Biochemist: The target is a universal stress protein from Rhodospirillales, or possibly one domain of it: MFKTIVVPTDGSVHSKKAIDLAADIADKYDARLIIVHVLMRHASESELEAVCKEIKMPESLAKKFEEMREAFVEMATASPEPGPLFISVPDEILIEVGNLILENARLRAESNGAKDITTQILDGAPAEKIIAIAEKENANLIVMGSRGLGNLAGLLMGSVSHKVSHLSSCTCVTVK

The starting design is a 64-residue minibinder: NPSEELGFEITLKKEAKLTEEDLDELEDIIMGFASDEDQIEEIRELYRKVRAEYERNQAELQAQ

Backbone model:
Amino acid sequence: MFKTIVVPTDGSVHSKKAIDLAADIADKYDARLIIVHVLMRHASESELEAVCKEIKMPESLAKKFEEMREAFVEMATASPEPGPLFISVPDEILIEVGNLILENARLRAESNGAKDITTQILDGAPAEKIIAIAEKENANLIVMGSRGLGNLAGLLMGSVSHKVSHLSSCTCVTVK
Amino acid sequence: NPSEELGFEITLKKEAKLTEEDLDELEDIIMGFASDEDQIEEIRELYRKVRAEYERNQAELQAQ
């Protein structure tokens, strides 16, 4: 009997399919659904903004992204070094993006009939953190997408789902 | 897009305490995502493999 289900999400199409499946299972078994998001520390400002646009970004967050773009231009003009420039995204914004992703996932799971939903932000190596939370919560099932944000996010979720399914002691379902 | 492949993979763990009823229920839920005959057959083929693995795991546990 499935009692506790862990579902990683990065806001991608494949993670949304995983949410739908997990919510259907949770509805049938009256199971606890734990939706987790691992902070996307390696994503660029533009990649994070693209994810948020798919979710209907709040105006306050859109302004923060604009401010980051303006700061990037200012740095580039003041110090025109050759090579790629990369803006380090503040932890505050990574967390705000993560909360937006999780809130959207919660609403999606609720619309599919799940009732007992916990959301949680994790920080660290994704596969390790997903495996650890599943063990801590005694999860019966991990449901995840086989892919994440694609090349924009560097295909992290593809290798993550492979690693989780082979290393976890928990039964895993991946959705392609 | 009807040509887009719908796919699932299931990795059973020997120590996971799943019943045959749990597998049946999961199959019914997954089948609800199929939109055409090819996807239905892909899920059936997946489940033939999953049930074979489940039966092997059960036989190994009873032989201990």

Where do they meet?

Structural biologist: The binder's first strand pairs with the target strand running from Cys172 to Lys176. Its first helix lies against the target helix bearing Leu21, Asp24, Ile25, Lys28 and Tyr29, and reaches the target's N-terminal Met1 and Phe2. All structures and outcomes here are computed by a prediction model, and none is measured.

Biochemist: What does the binder mutation Lys13 to Pro do?

Structural biologist: Lys13, in the loop after the strand, hydrogen bonds to the backbone of target Ser165 and Ser168 and rests against Ser169 and Cys170. Predicted binding is essentially unchanged. Proline gives up both bonds but touches target Ser169, Cys170 and Thr171, so those bonds seem dispensable. The mutation is not kept.

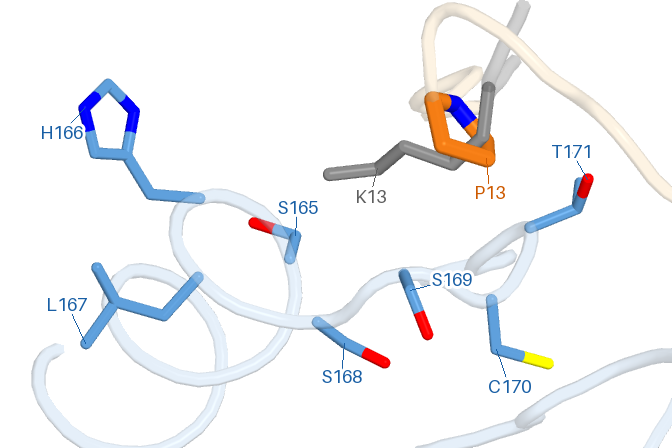
Lys13 to Pro beside target Ser165 to Thr171, with the old side chain gray, the new one orange and target residues blue. Throughout, dashed lines are the polar contacts of just the one model drawn; only those that persist from model to model count as bonds in the text.

Biochemist: And Glu21 to Ser, in the binder's first helix?

Structural biologist: Glu21 only grazes target Tyr29. The mutation is expected to make little difference. Serine makes no lasting contact, suggesting the glutamate contributes little. The parent sequence stays.

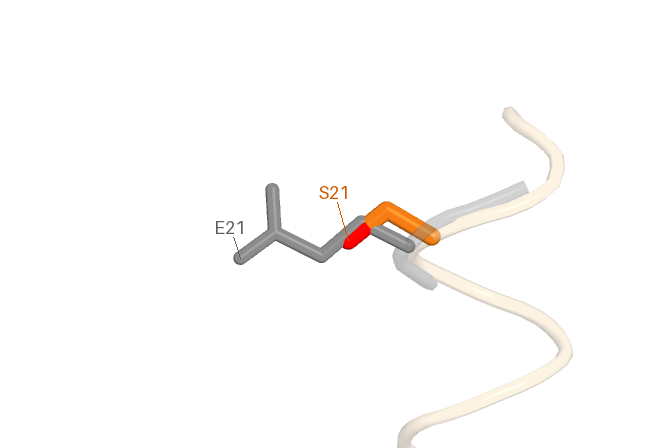
Glu21 to Ser, with no target residue near enough to draw.

Biochemist: What about its neighbor, Asp22 to Glu?

Structural biologist: Asp22 hydrogen bonds to the backbone of target Met1 and leans on Phe2. Predicted binding is reduced, so aspartate stays. Glutamate keeps both interactions and adds contact with Met1, so the contacts don't explain the loss. Perhaps the longer side chain positions its carboxylate less comfortably.

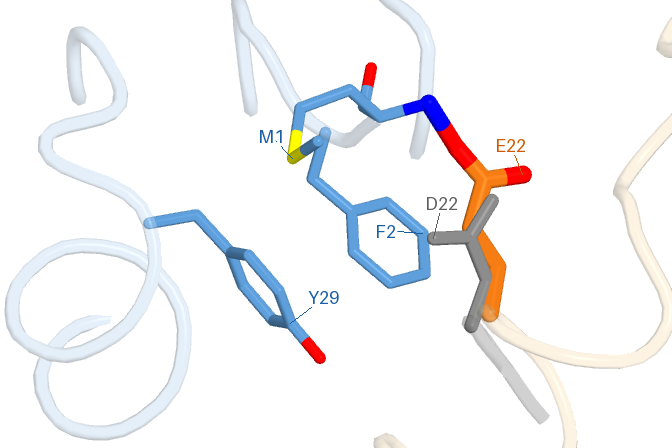
Asp22 to Glu near target Met1, Phe2 and Tyr29.

Biochemist: Suppose binder Glu21 goes to Gln.

Structural biologist: That removes the charge from the residue brushing target Tyr29. Predicted binding is about the same, and the mutant is set aside. Glutamine brushes Tyr29 too, while binder Ile30 loses touch with target Leu21. Neither charge nor length appears to matter much at position 21.

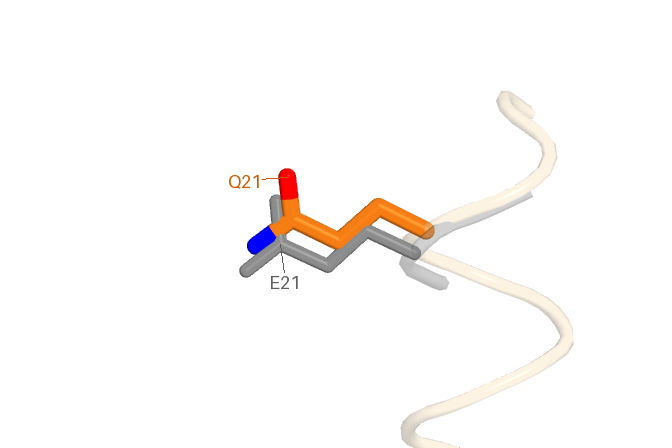
Glu21 to Gln, with no target residue close enough to show.

Biochemist: How does Phe8 to Tyr fare?

Structural biologist: Phe8, on the binder's strand, sits against target Leu21 and Val175. The change is expected to be neutral. Tyrosine keeps both contacts, so there seems to be room for a hydroxyl but no reward for it. Phenylalanine remains.

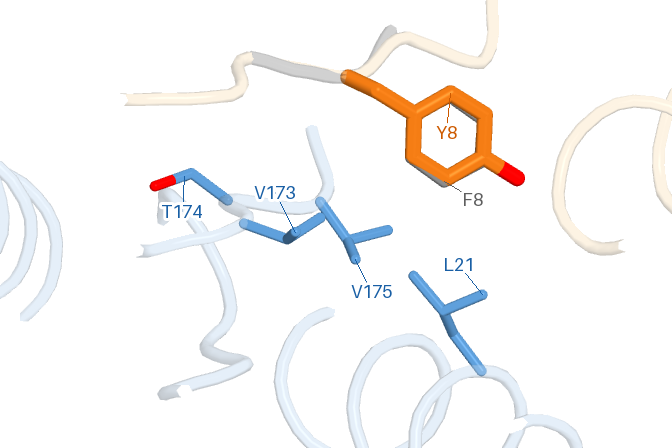
Phe8 to Tyr beside target Leu21 and Val173 to Val175.

Biochemist: What about Lys13 to Tyr?

Structural biologist: This replaces the lysine that bonds to the backbone of target Ser165 and Ser168. Predicted binding is improved, and this mutant becomes the parent sequence. Tyr13 lies against target Ser169 and Cys170 and makes a backbone hydrogen bond to Thr171. Binder Leu18 and Asp22 now touch target Met1, though Asp22 loses its hydrogen bond there. A broad ring may cover this target loop better than lysine or proline does.

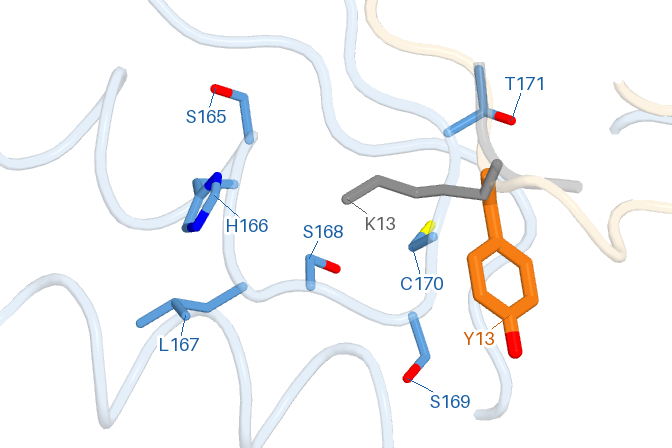
Lys13 to Tyr alongside target Ser165 to Thr171.

Biochemist: And from there, Tyr13 to Thr?

Structural biologist: The ring resting on target Ser169 and Cys170 gives way to a small polar group. That is expected to hurt, so tyrosine is retained. Threonine still touches Cys170, keeps the backbone bond to Thr171 and adds a bond to the backbone of Ser169. Since both residues bond to Thr171, tyrosine's advantage probably comes from its larger surface.

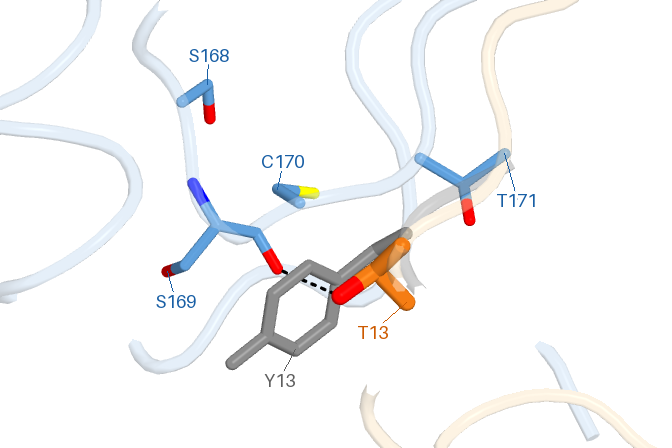
Tyr13 to Thr next to target Ser168 to Thr171.

Biochemist: What happens with Ile29 to Thr?

Structural biologist: Ile29, in the binder's helix, nestles against target Asp24, Ile25 and Lys28. Predicted binding is much weaker, and the mutation is dropped. Threonine touches target Leu21, Asp24 and Ile25 and hydrogen bonds to Lys28. That bond probably cannot repay the loss of hydrocarbon between the helices.

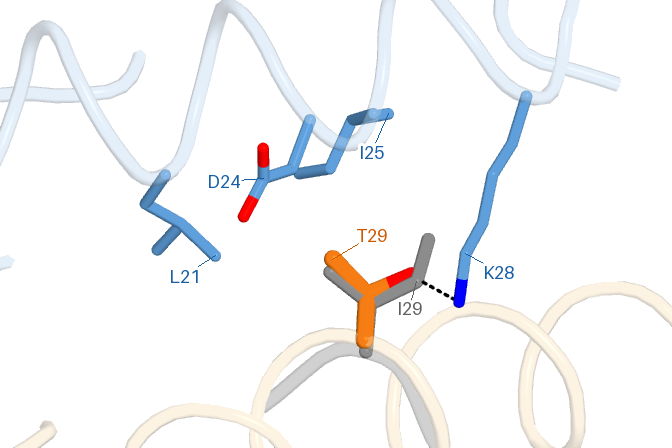
Ile29 to Thr among target Leu21, Asp24, Ile25 and Lys28.

Biochemist: How about Phe8 to Met on the strand?

Structural biologist: A flexible chain replaces the ring that touches target Leu21 and Val175. This is expected to reduce affinity greatly, so Phe8 stays. The mutant cannot be placed reliably on the target, leaving no contacts to interpret. Since tyrosine is tolerated, the rigid ring may be what counts.

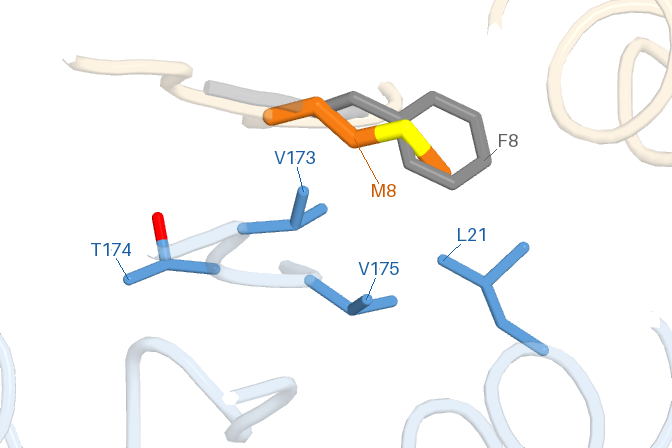
Phe8 to Met near target Leu21 and Val173 to Val175.

Biochemist: And Phe8 to Leu?

Structural biologist: Here a branched side chain takes over the spot between target Leu21 and Val175. Predicted binding is sharply reduced, and the parent sequence stands. Leucine reaches Val175 but not Leu21. Apparently it takes an aromatic ring to bridge the target's strand and helix.

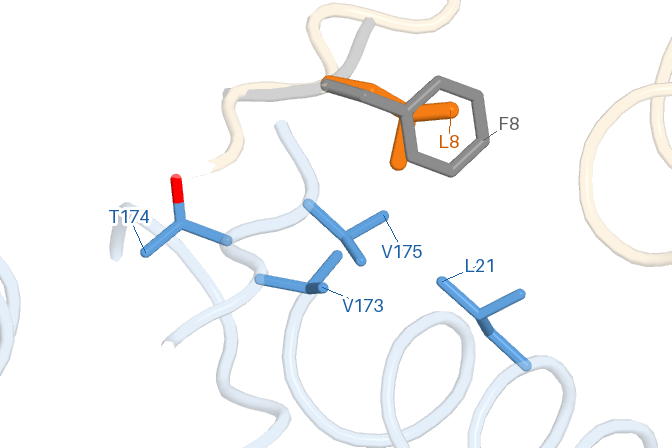
Phe8 to Leu near target Leu21 and Val173 to Val175.

Biochemist: What does Glu5 to Asp do?

Structural biologist: Glu5, in the binder's opening loop, makes a backbone hydrogen bond with target Lys17. Predicted binding is effectively unchanged. Aspartate only skims target Lys17 and Lys176, so that bond seems to count for little. Glu5 is left in place.

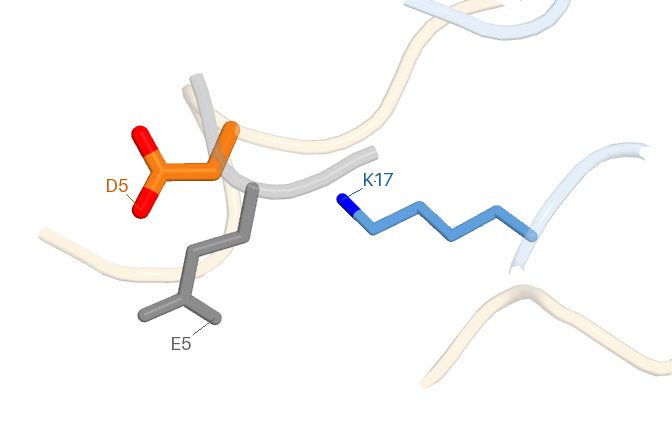
Glu5 to Asp beside target Lys17.

Biochemist: What about Leu26 to Tyr?

Structural biologist: Leu26 extends from the binder's helix to target Ile25. The mutation is expected to hurt badly and is discarded. No trustworthy arrangement of the complex emerges, so the cause is uncertain, but a bulky ring may not fit this space.

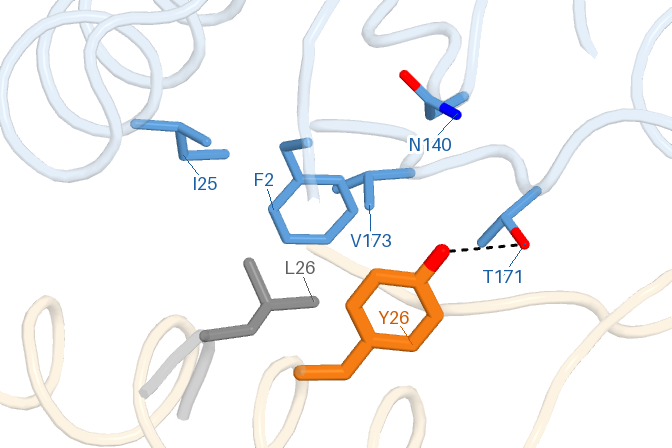
Leu26 to Tyr with target Phe2, Ile25, Asn140, Thr171 and Val173.

Biochemist: And Phe33 to Leu, farther along that helix?

Structural biologist: Phe33 lies across target Asp20, Leu21 and Asp24. Predicted binding is far weaker, so the ring stays. The model is unsure where this mutant sits. Leucine may be too small to cover that stretch of the target's helix.

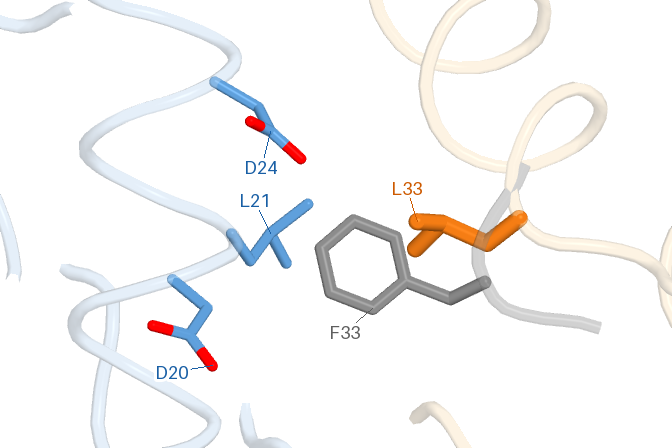
Phe33 to Leu opposite target Asp20, Leu21 and Asp24.

Biochemist: What does Phe8 to Glu give?

Structural biologist: It puts a charge where the ring meets target Leu21 and Val175. Affinity is expected to fall steeply, and the mutation is not adopted. Again there is no dependable binding mode. Glutamate lacks the ring, and burying a carboxylate against nonpolar residues would likely be costly.

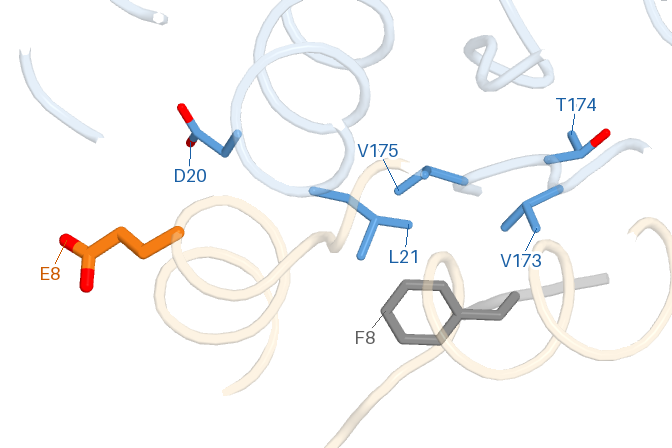
Phe8 to Glu, overlaid on the earlier design's pose, near target Asp20, Leu21 and Val173 to Val175.

Biochemist: How about Ser3 to Glu?

Structural biologist: Ser3, near the binder's N-terminus, has no consistent contact with the target. The mutation is expected to enhance affinity, and it joins Tyr13 in the parent sequence. Glutamate makes no lasting contact either. Elsewhere, binder Asp22 regains its bond to the backbone of target Met1, while binder Leu18 slips off Met1. These contacts don't explain the gain.

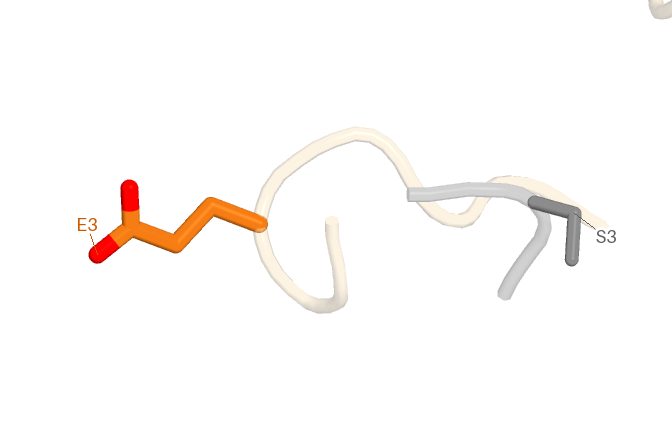
Ser3 to Glu, with the old binder overlaid on the new pose and no target residue near enough to draw.

Biochemist: And Phe33 to Arg?

Structural biologist: This exchanges the ring over target Asp20, Leu21 and Asp24 for a long, positive side chain. Predicted binding is weaker, so Phe33 is kept. Arginine touches Asp20, hydrogen bonds to its backbone and forms a salt bridge with Asp24, but leaves Leu21. Matching the acidic residues seems not to make up for losing the ring's cover.

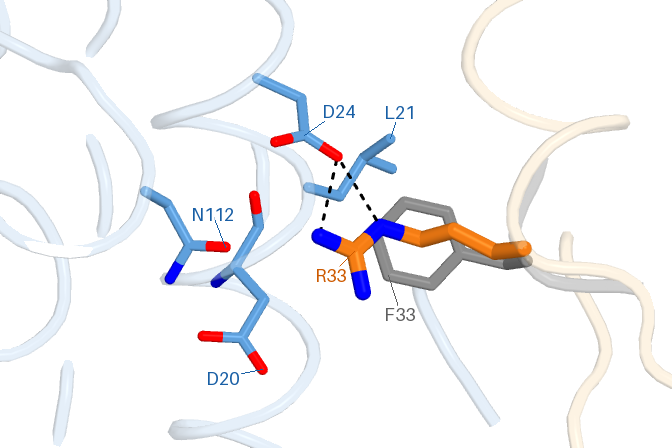
Phe33 to Arg with target Asp20, Leu21, Asp24 and Asn112.

Biochemist: What happens with Asp22 to Met?

Structural biologist: In the current parent sequence, Asp22 touches target Met1 and hydrogen bonds to its backbone and to target Tyr29. Predicted binding is greatly reduced, and aspartate stays. Methionine contacts Met1 and Phe2 but makes neither bond, and binder Leu26 loses target Phe2. Taken with the glutamate mutant, this suggests a need for a short hydrogen-bond acceptor.

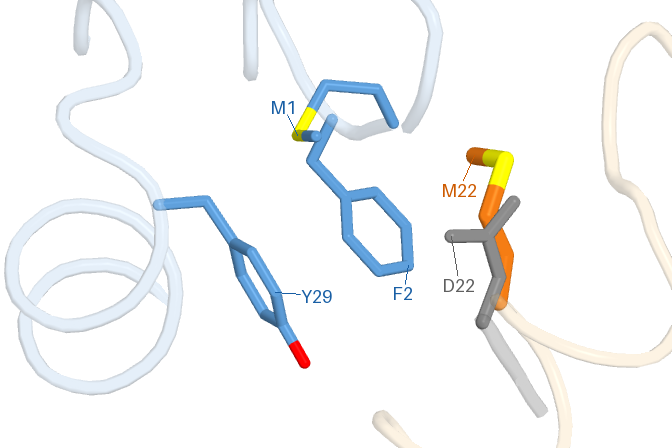
Asp22 to Met near target Met1, Phe2 and Tyr29.

Biochemist: And Leu26 to Phe?

Structural biologist: Leu26 now touches both Phe2 and Ile25 of the target. The mutation is expected to hurt severely and is not carried forward. Phenylalanine keeps those contacts and adds target Val173, but binder Asp22 and Glu25 both lose target Tyr29, and binder Ile30 loses target Leu21. The ring probably wedges the helix out of place, which would fit the tyrosine mutant too.

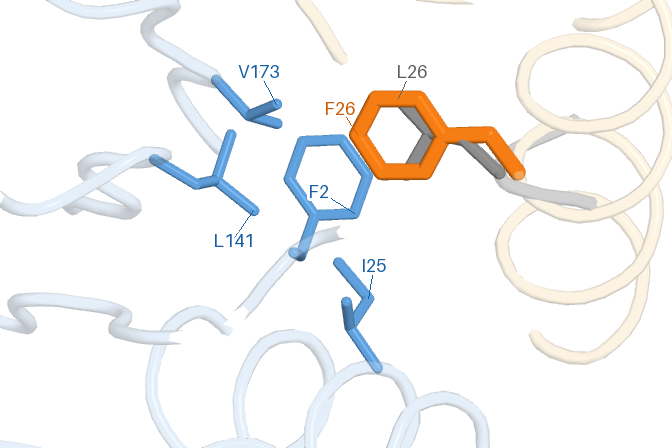
Leu26 to Phe among target Phe2, Ile25, Leu141 and Val173.

Biochemist: What about Ile30 to Met?

Structural biologist: Ile30, in the binder's helix, contacts only target Leu21. Predicted binding is stronger, and the mutation is kept. Methionine holds on to Leu21 and also reaches target Val173. Its longer, unbranched chain likely fills space between the target's helix and strand that isoleucine leaves open.

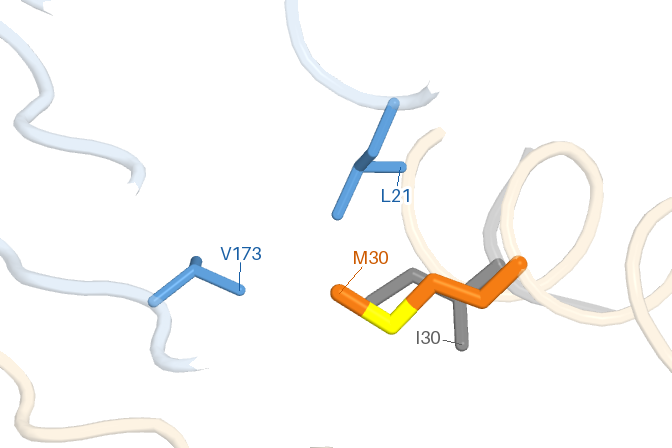
Ile30 to Met beside target Leu21 and Val173.

Biochemist: Which design comes out best overall?

Structural biologist: The one combining Ser3 to Glu, Lys13 to Tyr and Ile30 to Met. Its predicted binding is far stronger than the starting design's, and its interface is modelled with confidence. Its sequence is: NPEEELGFEITLYKEAKLTEEDLDELEDIMMGFASDEDQIEEIRELYRKVRAEYERNQAELQAQ

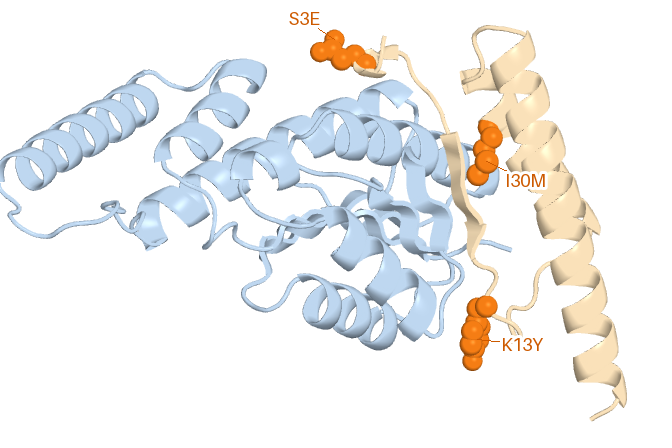
The final complex, with the target pale blue, the binder pale orange and side chains that differ from the start as orange spheres.

Biochemist: So what does this target want from a binder?

Structural biologist: The predictions favor a strand paired with the target's strand, alongside a helix that covers a nonpolar patch. Binder Gly7, Glu9 and Thr11 bond backbone to backbone with target Lys176, Thr174 and Cys172, while binder Glu9 and Glu25 form salt bridges with target Lys176 and Lys28. None of those binder residues is varied here.

Around target Leu21, Ile25, Val173 and Val175, shape appears to matter as much as hydrophobicity. The predictions favor phenylalanine or tyrosine at binder position 8, leucine at 26, isoleucine at 29, methionine at 30 and phenylalanine at 33. At the rim, they favor tyrosine at 13, against target Ser169 and Cys170, and aspartate at 22, bonded to target Tyr29. Glutamate at 3 is expected to help for unclear reasons, and positions 5 and 21 tolerate the substitutions tried.

They disfavor removing the rings at 8 and 33, forcing a ring into 26, lengthening the side chain at 22, and trading nonpolar contact at 29 or 33 for a hydrogen bond or salt bridge.